# Fitting an antibody to the acidic face of a cupin domain

The target, a cupin type-2 domain-containing protein from the Bacteroidota/Chlorobiota group, presents a surface where carboxylates lie among lysines, aromatic rings and aliphatic side chains. A binder must cover the nonpolar patches while replacing the water it strips from the charged groups.

Target sequence: MIVNNIFENLSDLDLSDEYIEKIFEGENVYVERIVSKAHCTKPGEWLKQELNEWVIVLSGRAVLSFEGEPDVKLKSGDYIFIPAHKLHRVKETSSEPNCVWLTFFFK

Starting antibody Fv: VH: QVQLVQSGGEVKKPGASVKVSCKASGYTFTRFSISWVRQAPGQGLEWMGWINPNNGFTNYEQKFQGRVTMTTDTSTGTAYMELRSLTSDDTAVYYCARDLYDEKNKAYSYFLAVWGQGTTVTVSS VL: DIQLTQSPDSLAVSLGERATINCKSSQSLQRMSASKAYLAWYQQKPGQPPKLLIYWASSRESGVPDRFSGSGSGTDFTLTISSLQAEDVAVYYCQQGLDLYYTFGGGTKVDIK

Co-folded model of the target and the binder:
Amino acid sequence: MIVNNIFENLSDLDLSDEYIEKIFEGENVYVERIVSKAHCTKPGEWLKQELNEWVIVLSGRAVLSFEGEPDVKLKSGDYIFIPAHKLHRVKETSSEPNCVWLTFFFK
Amino acid sequence: QVQLVQSGGEVKKPGASVKVSCKASGYTFTRFSISWVRQAPGQGLEWMGWINPNNGFTNYEQKFQGRVTMTTDTSTGTAYMELRSLTSDDTAVYYCARDLYDEKNKAYSYFLAVWGQGTTVTVSS
Amino acid sequence: DIQLTQSPDSLAVSLGERATINCKSSQSLQRMSASKAYLAWYQQKPGQPPKLLIYWASSRESGVPDRFSGSGSGTDFTLTISSLQAEDVAVYYCQQGLDLYYTFGGGTKVDIK
Repeated sequence: MIVNNIFENLSDLDLSDEYIEKIFEGENVYVERIVSKAHCTKPGEWLKQELNEWVIVLSGRAVLSFEGEPDVKLKSGDYIFIPAHKLHRVKETSSEPNCVWLTFFFK
Repeated sequence: QVQLVQSGGEVKKPGASVKVSCKASGYTFTRFSISWVRQAPGQGLEWMGWINPNNGFTNYEQKFQGRVTMTTDTSTGTAYMELRSLTSDDTAVYYCARDLYDEKNKAYSYFLAVWGQGTTVTVSS
Repeated sequence: DIQLTQSPDSLAVSLGERATINCKSSQSLQRMSASKAYLAWYQQKPGQPPKLLIYWASSRESGVPDRFSGSGSGTDFTLTISSLQAEDVAVYYCQQGLDLYYTFGGGTKVDIK
């Protein structure tokens, strides 16, 4: 059995751009570790995907925006479900500490 | 050196099945999914599905669901793709391909970095 | 399914000139950041398997010449060959890896004028 740790080697990552790692690939699901350092969705751009998303902030903080809805602030330990096709954007992510996400994308 | 070597070309009649092999070498076979992609003569690339050798999970494109079976033999490091109930529309070159390991980020990804040489399957009466 | 539309279907470019290939997605290819999109570019020469050129929309694969660059975000992506060489004559495909089912664009054939 091989044990991995989501917080391992964070200081070694090249965060000039957002870090995205596929850590599990299963039937109808992808699981990703994402590390953001103040990275955010470009103003005026919106994300929409065909998969449902369940995401937890494991370290740091983030702000999500949803079209026509109040912003959602997430701190360490907070999680949210984003349904397939729901317009959203990452408005803000922390940099001290960096924002570490664990994200499930599934049908 | 990382390699995917496929079985030789085949000629089949309509209604038959074909099973293409893809022998992997130069890496830990169970750490990467294998995709199968086909290309009809003069046409573009068509992704058929992938198999994860570590757990046996498969994901088949909807068009092929029910006609395709992907398997692996971890003792030989070989992936297989079987396509049943062949028609002339299945005439194509069939490729296996392995996911990219992004060395810069030390991460597995969603892109196809290593390709087999292709296996031509011809379906004719 | 996520559909990728490439344009043009073909183009002819003089040696040493810039070639530009576009890929448009039916929906955004980003999940968390506008800077990183689940898009790759492949080169395919006659009788050969495809070769990965660009991943994450703009990251060049090892061994790919500097004249190849990728750009774009959201739904609109571009592959640029800054100075076309004879060995760059090929068909180029974009591919999305965002969805459970990967899809490819229809291809763009690049020839020397």

Every structure and effect here is predicted, with no binding measurements behind it. Numbering is sequential along each chain. Binder residues are marked VH or VL, and all others belong to the target. Each mutant is built on and compared with the current lead, initially the starting design.

## 1. VL Ala34Trp/Tyr38Phe

Problem: In CDR-L1, VL Ala34 rests against Thr41 and Lys42, and VL Tyr38 hydrogen-bonds to Glu32. What do more hydrophobic replacements do?

Solution: The pair is predicted to be deleterious. The tryptophan keeps Thr41 but loses Lys42, and the phenylalanine meets Ile20 without bonding to Glu32. Contacts also lapse in CDR-H3, so the added bulk may shift the fit.

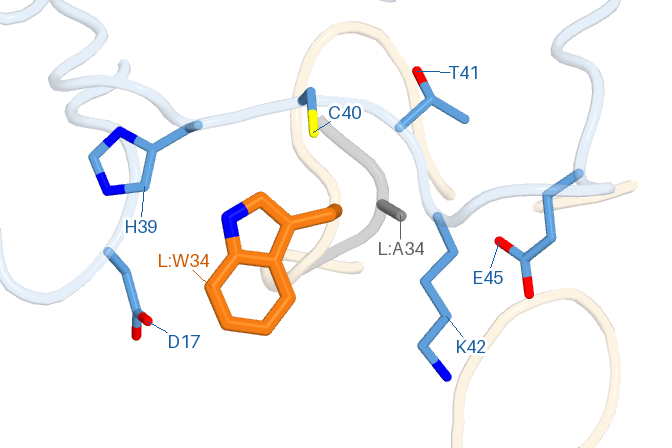
VL Ala34Trp near Thr41 and Lys42, with the old side chain gray, the new one orange and target residues blue. Each close-up shows one of several predicted models, with close polar atoms joined by dashes; the text goes by what most predictions agree on, which may be fewer bonds.

## 2. VH Asn52Ser

Problem: VH Asn52, in CDR-H2, hydrogen-bonds to the backbone of Glu25. Can serine stand in?

Solution: The prediction is deleterious. Serine makes no lasting contact, probably because it is too short to reach that backbone.

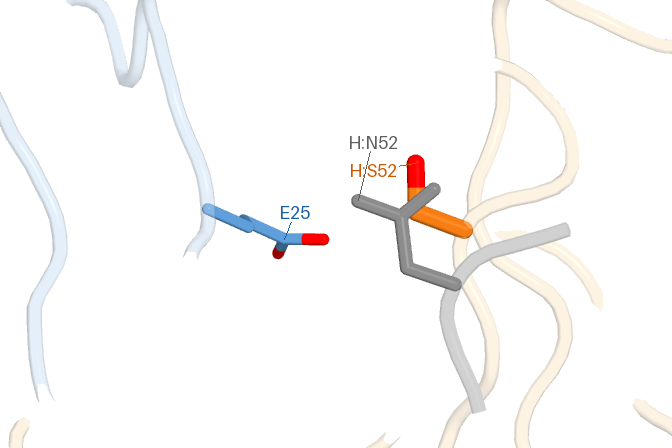
VH Asn52Ser beside Glu25.

## 3. VH Ser33Tyr/VL Leu100Tyr

Problem: VH Ser33 in CDR-H1 hydrogen-bonds to Glu25, while VL Leu100 in CDR-L3 nestles among Asn28, Tyr30, Leu51 and Lys107. How do tyrosines fare here?

Solution: Together they are predicted to be strongly deleterious, and the complex cannot be modelled reliably. Crowding is plausible, but either ring could be responsible.

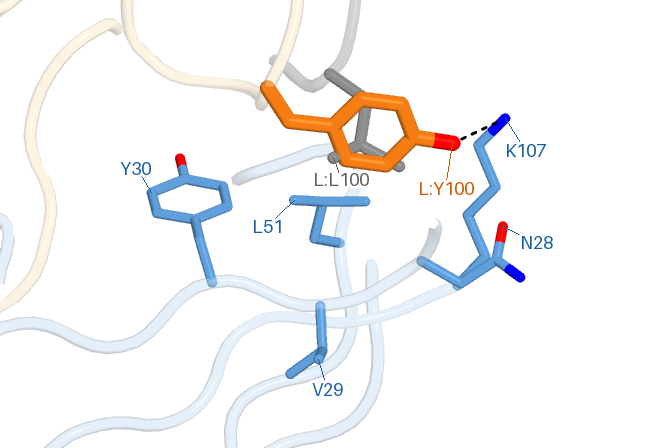
VL Leu100Tyr with Asn28, Tyr30, Leu51 and Lys107.

## 4. VL Tyr101Trp

Problem: VL Tyr101, in CDR-L3, only grazes Lys107. Does a larger ring matter?

Solution: The substitution is predicted to be neutral. Tryptophan lies against Lys107, but covering a flexible terminal lysine may be worth little.

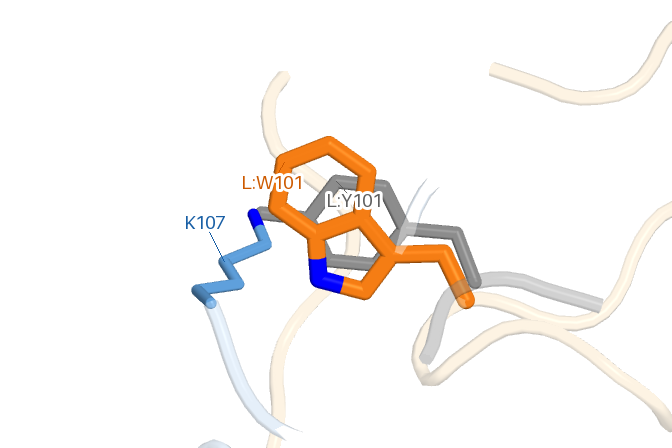
VL Tyr101Trp beside Lys107.

## 5. VL Ser33Phe/Ser35Arg

Problem: In CDR-L1, VL Ser33 hydrogen-bonds to Glu18 through both backbone and side chain, and VL Ser35 bonds to Asp17. What happens with phenylalanine and arginine?

Solution: The predicted effect is neutral. The ring contacts Glu18, Ile34, Ser36 and Val90, and the arginine forms a salt bridge with Asp17. These gains may just offset the lost bonds to Glu18.

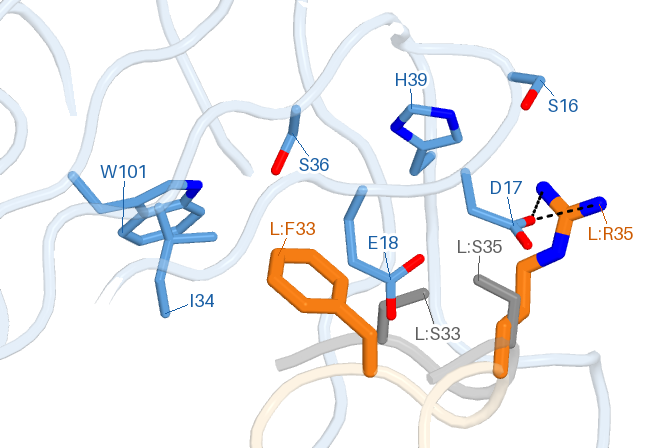
VL Ser33Phe/Ser35Arg among Asp17, Glu18, Ile34 and Ser36.

## 6. VH Tyr110Asp

Problem: VH Tyr110, in CDR-H3, lies against Lys22, Tyr30 and Glu32 and hydrogen-bonds to the last. Can aspartate take its place?

Solution: This is predicted to be strongly deleterious, leaving no dependable model of the complex. Aspartate would remove the ring's packing and bring negative charge near Glu32, likely outweighing any attraction to Lys22.

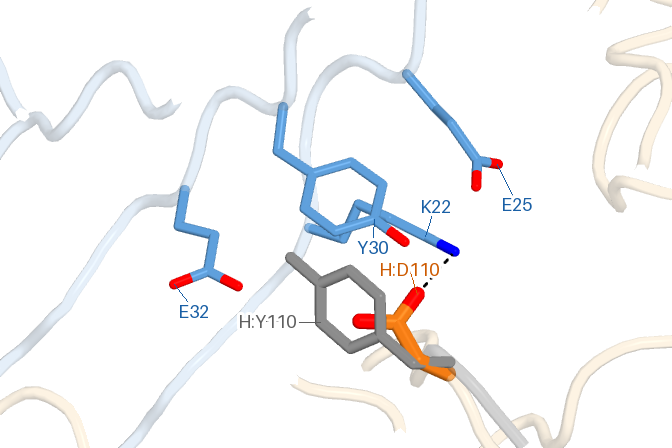
VH Tyr110Asp with Lys22, Glu25, Tyr30 and Glu32.

## 7. VL Ser33Asp

Problem: What if VL Ser33, the hydrogen-bond partner of Glu18, becomes aspartate?

Solution: A deleterious effect is predicted. The bonds to Glu18 disappear and the two carboxylates sit close together, which suggests repulsion. VH Asn105 also loses its backbone bond to Tyr19.

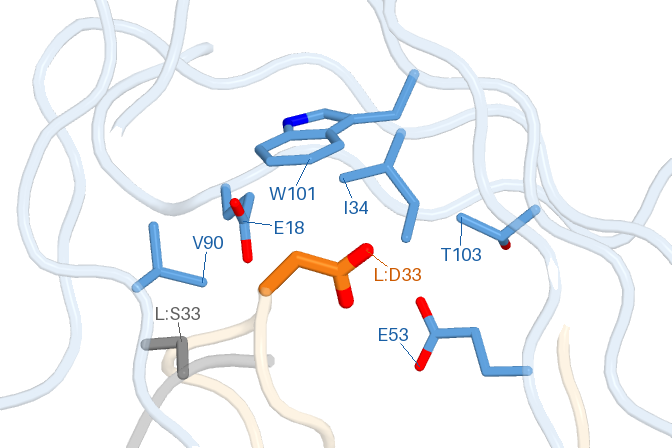
VL Ser33Asp near Glu18, Ile34 and Val90, with the old binder laid onto the new pose.

## 8. VH Asn52Tyr/VL Ser35Asn

Problem: VH Asn52 bonds to the Glu25 backbone and VL Ser35 to Asp17. How do larger polar residues compare?

Solution: The mutant is predicted to be deleterious. The tyrosine finds no stable partner, and the new asparagine leaves Asp17 and merely brushes His39 and Lys42. Either lost bond could contribute.

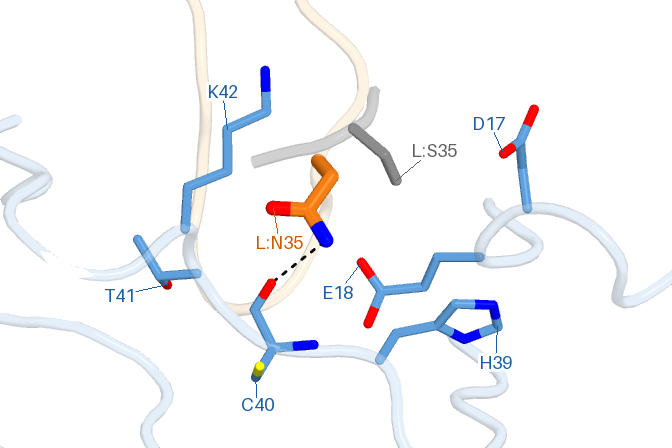
VL Ser35Asn with Asp17, His39 and Lys42.

## 9. VL Asp99Asn

Problem: VL Asp99, in CDR-L3, bonds to Tyr30 through its backbone and lies near Glu50. What does swapping its acid for an amide do?

Solution: It is predicted to be beneficial, and this mutant becomes the current lead. Asparagine hydrogen-bonds to Glu50 and packs against it and Leu51, while VL Arg31 picks up Tyr30. The likely reason is that a repelling charge becomes a hydrogen-bond donor of similar size.

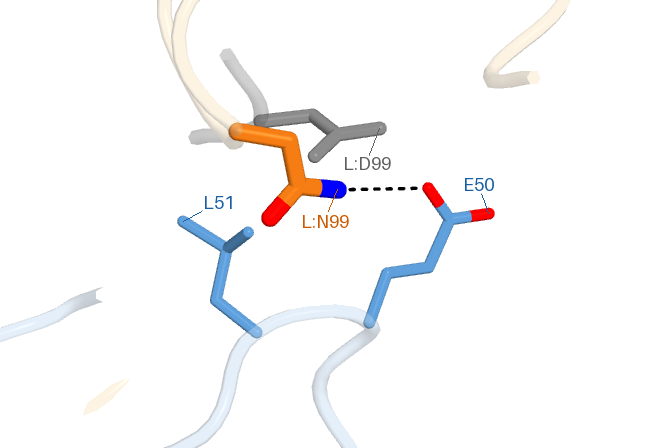
VL Asp99Asn beside Glu50 and Leu51.

## 10. VL Ser33Ala/Leu98Tyr

Problem: VL Ser33 now touches Glu18 and bonds to it through the backbone, while VL Leu98 in CDR-L3 hardly reaches Tyr30. What follows from shrinking one and enlarging the other?

Solution: The combination is predicted to be beneficial and is carried forward. Alanine keeps the backbone bond and tucks against His39, Cys40 and Val90, and tyrosine rests on Gln49. The backbones of VL Ser35 and VL Lys36 gain bonds to Asp17. CDR-L1 may be better seated, though the credit cannot be divided.

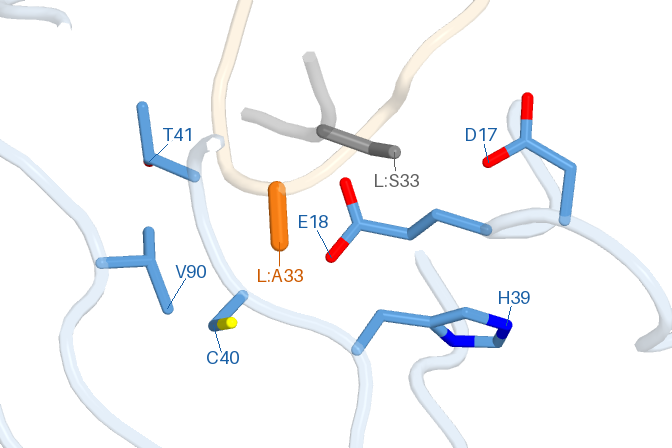
VL Ser33Ala among Glu18, His39, Cys40 and Val90.

## 11. VH Thr58Ser/VL Tyr38His/VL Tyr102Phe

Problem: VL Tyr38 contacts Ile20 and bonds to Glu32. VH Thr58 in CDR-H2 skims Glu27, and VL Tyr102 in CDR-L3 skims Lys22, Glu25 and Tyr30. What happens when all three get smaller?

Solution: The set is predicted to be deleterious. None of the new residues holds a contact. VL Tyr38 had the most to lose, but its share is not isolated.

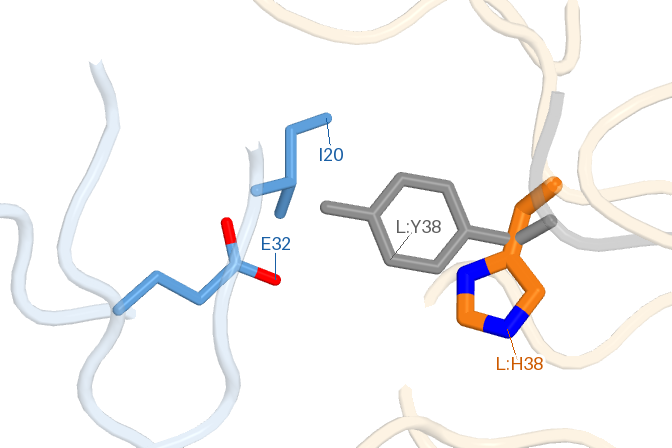
VL Tyr38His with Ile20 and Glu32.

## 12. VH Phe57Tyr/Asn105His

Problem: VH Phe57 in CDR-H2 covers Phe24 and Gly26. VH Asn105 in CDR-H3 touches Tyr19 and bonds to it through the backbone. How do tyrosine and histidine compare?

Solution: They are predicted to be deleterious together. Tyrosine trades Phe24 for Glu27, and histidine still touches Tyr19 but without the bond. Either change might account for the decline.

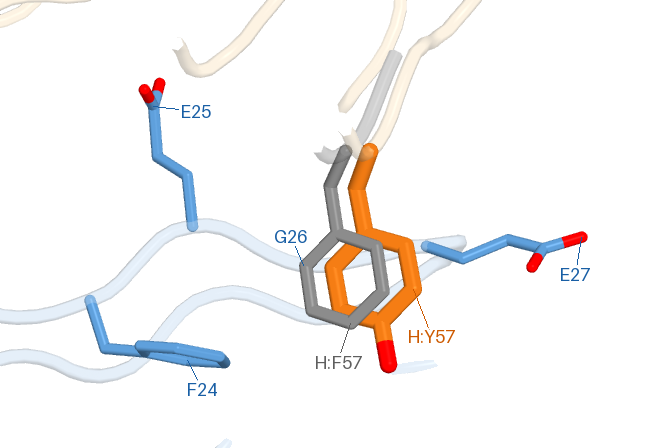
VH Phe57Tyr along Phe24, Gly26 and Glu27.

## 13. VH Tyr108Phe/VL Ser35Arg/VL Ser58Thr

Problem: VH Tyr108 in CDR-H3 grazes Lys22, VL Ser35 bonds to Asp17, and VL Ser58 in CDR-L2 has no regular partner. What do these substitutions do jointly?

Solution: The prediction is beneficial, and all three enter the current lead. Phenylalanine packs against Lys22, and their backbones hydrogen-bond. Arginine keeps the backbone bond to Asp17, adds one to the Cys40 backbone and lies along Lys42. Threonine remains unengaged. The new contacts may explain the gain, but arginine also appeared in neutral mutant 5, so its own value is uncertain.

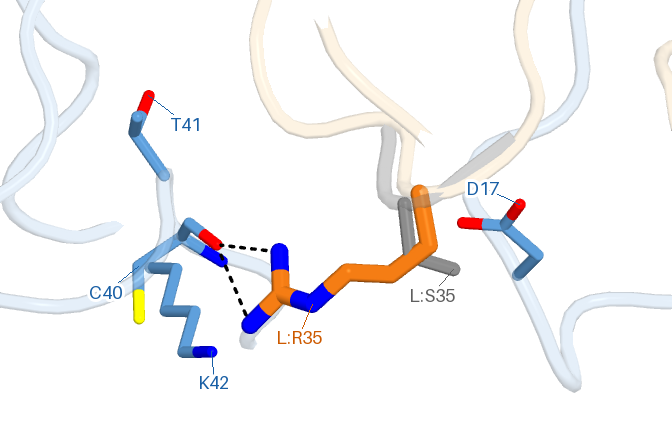
VL Ser35Arg with Asp17, Cys40 and Lys42.

## 14. VL Tyr98Glu

Problem: VL Tyr98 rests on Gln49. How does glutamate behave there?

Solution: It is predicted to be strongly deleterious. The ring's packing is gone and a carboxylate lands near Glu50, probably recreating the kind of repulsion relieved in mutant 9.

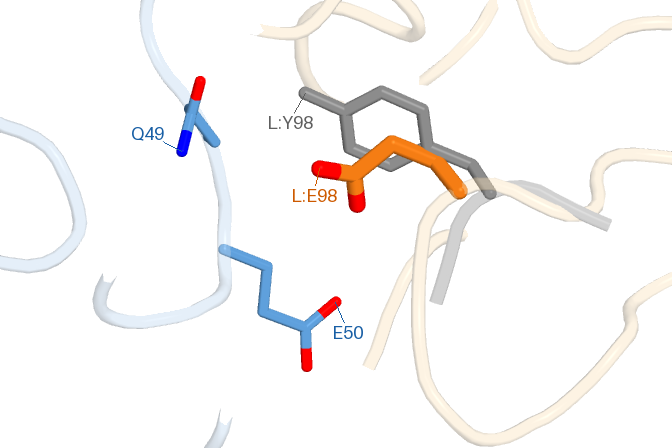
VL Tyr98Glu beside Gln49 and Glu50.

## 15. VL Tyr38Phe

Problem: VL Tyr38 contacts Ile20 and bonds to Glu32. What does removing only its hydroxyl do?

Solution: The change is predicted to be neutral. The ring stays on Ile20, and the bond to Glu32 seems dispensable. This points toward VL Ala34Trp as the liability in mutant 1, although the background differs.

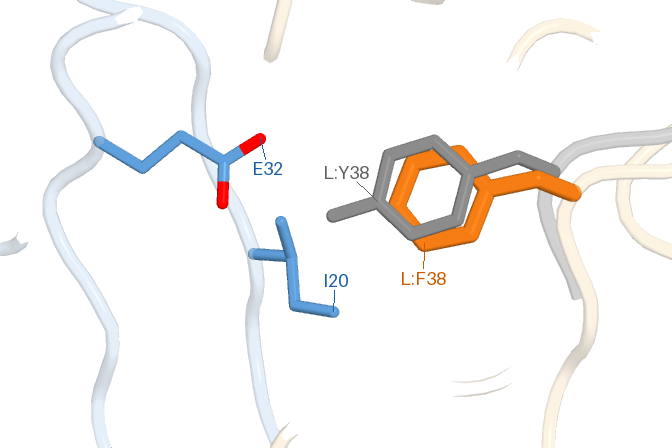
VL Tyr38Phe with Ile20 and Glu32.

## 16. VH Arg31Ser/Asn54Tyr

Problem: Neither VH Arg31 in CDR-H1 nor VH Asn54 in CDR-H2 keeps a target contact. Does replacing them matter?

Solution: A neutral result is predicted. Serine stays unengaged and tyrosine just brushes Met1, as suits peripheral positions. VH Lys104 loses its salt bridge to Asp14 at no evident net cost.

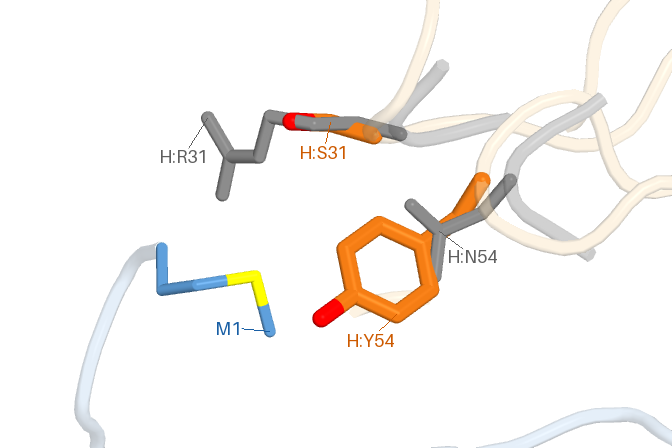
VH Arg31Ser/Asn54Tyr with Met1.

## 17. VL Gln30Ala

Problem: VL Gln30, in CDR-L1, makes only a glancing contact with Leu47. What is the effect of alanine?

Solution: It is predicted to be deleterious. Alanine still grazes Leu47, and VL Asn99 slips off Leu51. The direct contacts do not explain this result.

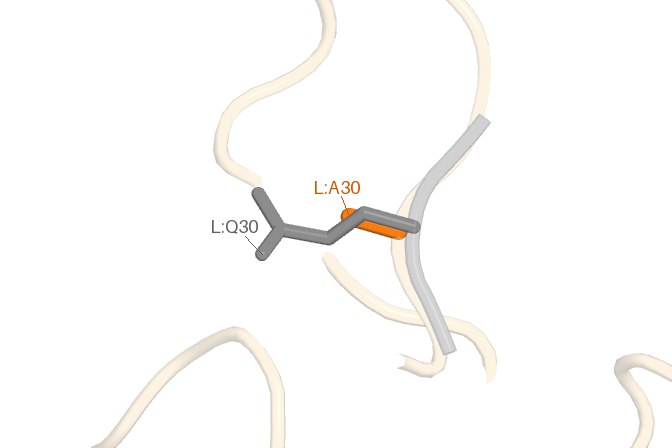
VL Gln30Ala, with no target residue close enough to be drawn.

## What the target asks of a binder

The best design is mutant 13, carrying VH Tyr108Phe and VL Ser33Ala/Ser35Arg/Ser58Thr/Leu98Tyr/Asp99Asn. It is predicted to be far better than the start, with a confidently modelled interface.

Final sequence: VH: QVQLVQSGGEVKKPGASVKVSCKASGYTFTRFSISWVRQAPGQGLEWMGWINPNNGFTNYEQKFQGRVTMTTDTSTGTAYMELRSLTSDDTAVYYCARDLYDEKNKAFSYFLAVWGQGTTVTVSS VL: DIQLTQSPDSLAVSLGERATINCKSSQSLQRMAARKAYLAWYQQKPGQPPKLLIYWATSRESGVPDRFSGSGSGTDFTLTISSLQAEDVAVYYCQQGYNLYYTFGGGTKVDIK

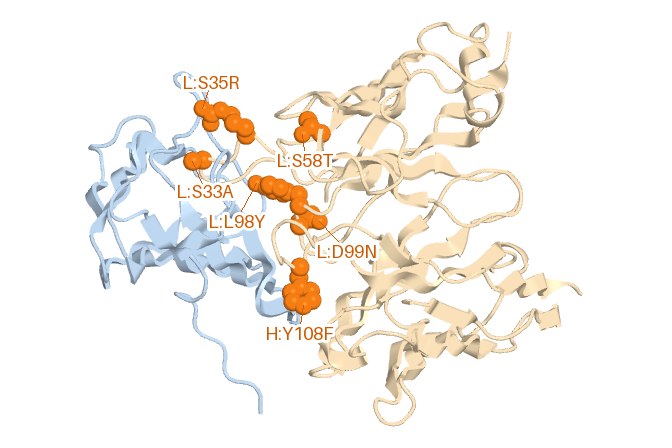
The final complex, with the target pale blue, the binder pale orange and side chains that differ from the start as orange spheres.

Near Glu50, the predictions favor a neutral hydrogen-bond donor at VL 99 and, less certainly, a ring at VL 98 against Gln49. They favor keeping tyrosine at VH 110 over Lys22, Tyr30 and Glu32, asparagine at VH 52 for the Glu25 backbone, and glutamine at VL 30. At VL 38, either tyrosine or phenylalanine serves against Ile20.

On evidence from combined substitutions, they also favor small residues at VL 33, VL 34 and VH 33, leucine at VL 100, and perhaps arginine at VL 35 and phenylalanine at VH 108. Extra bulk at the rim brings no predicted gain. Most consistently, the predictions disfavor acids at VL 33, VL 98, VL 99 and VH 110, positions that lie beside the target's own glutamates.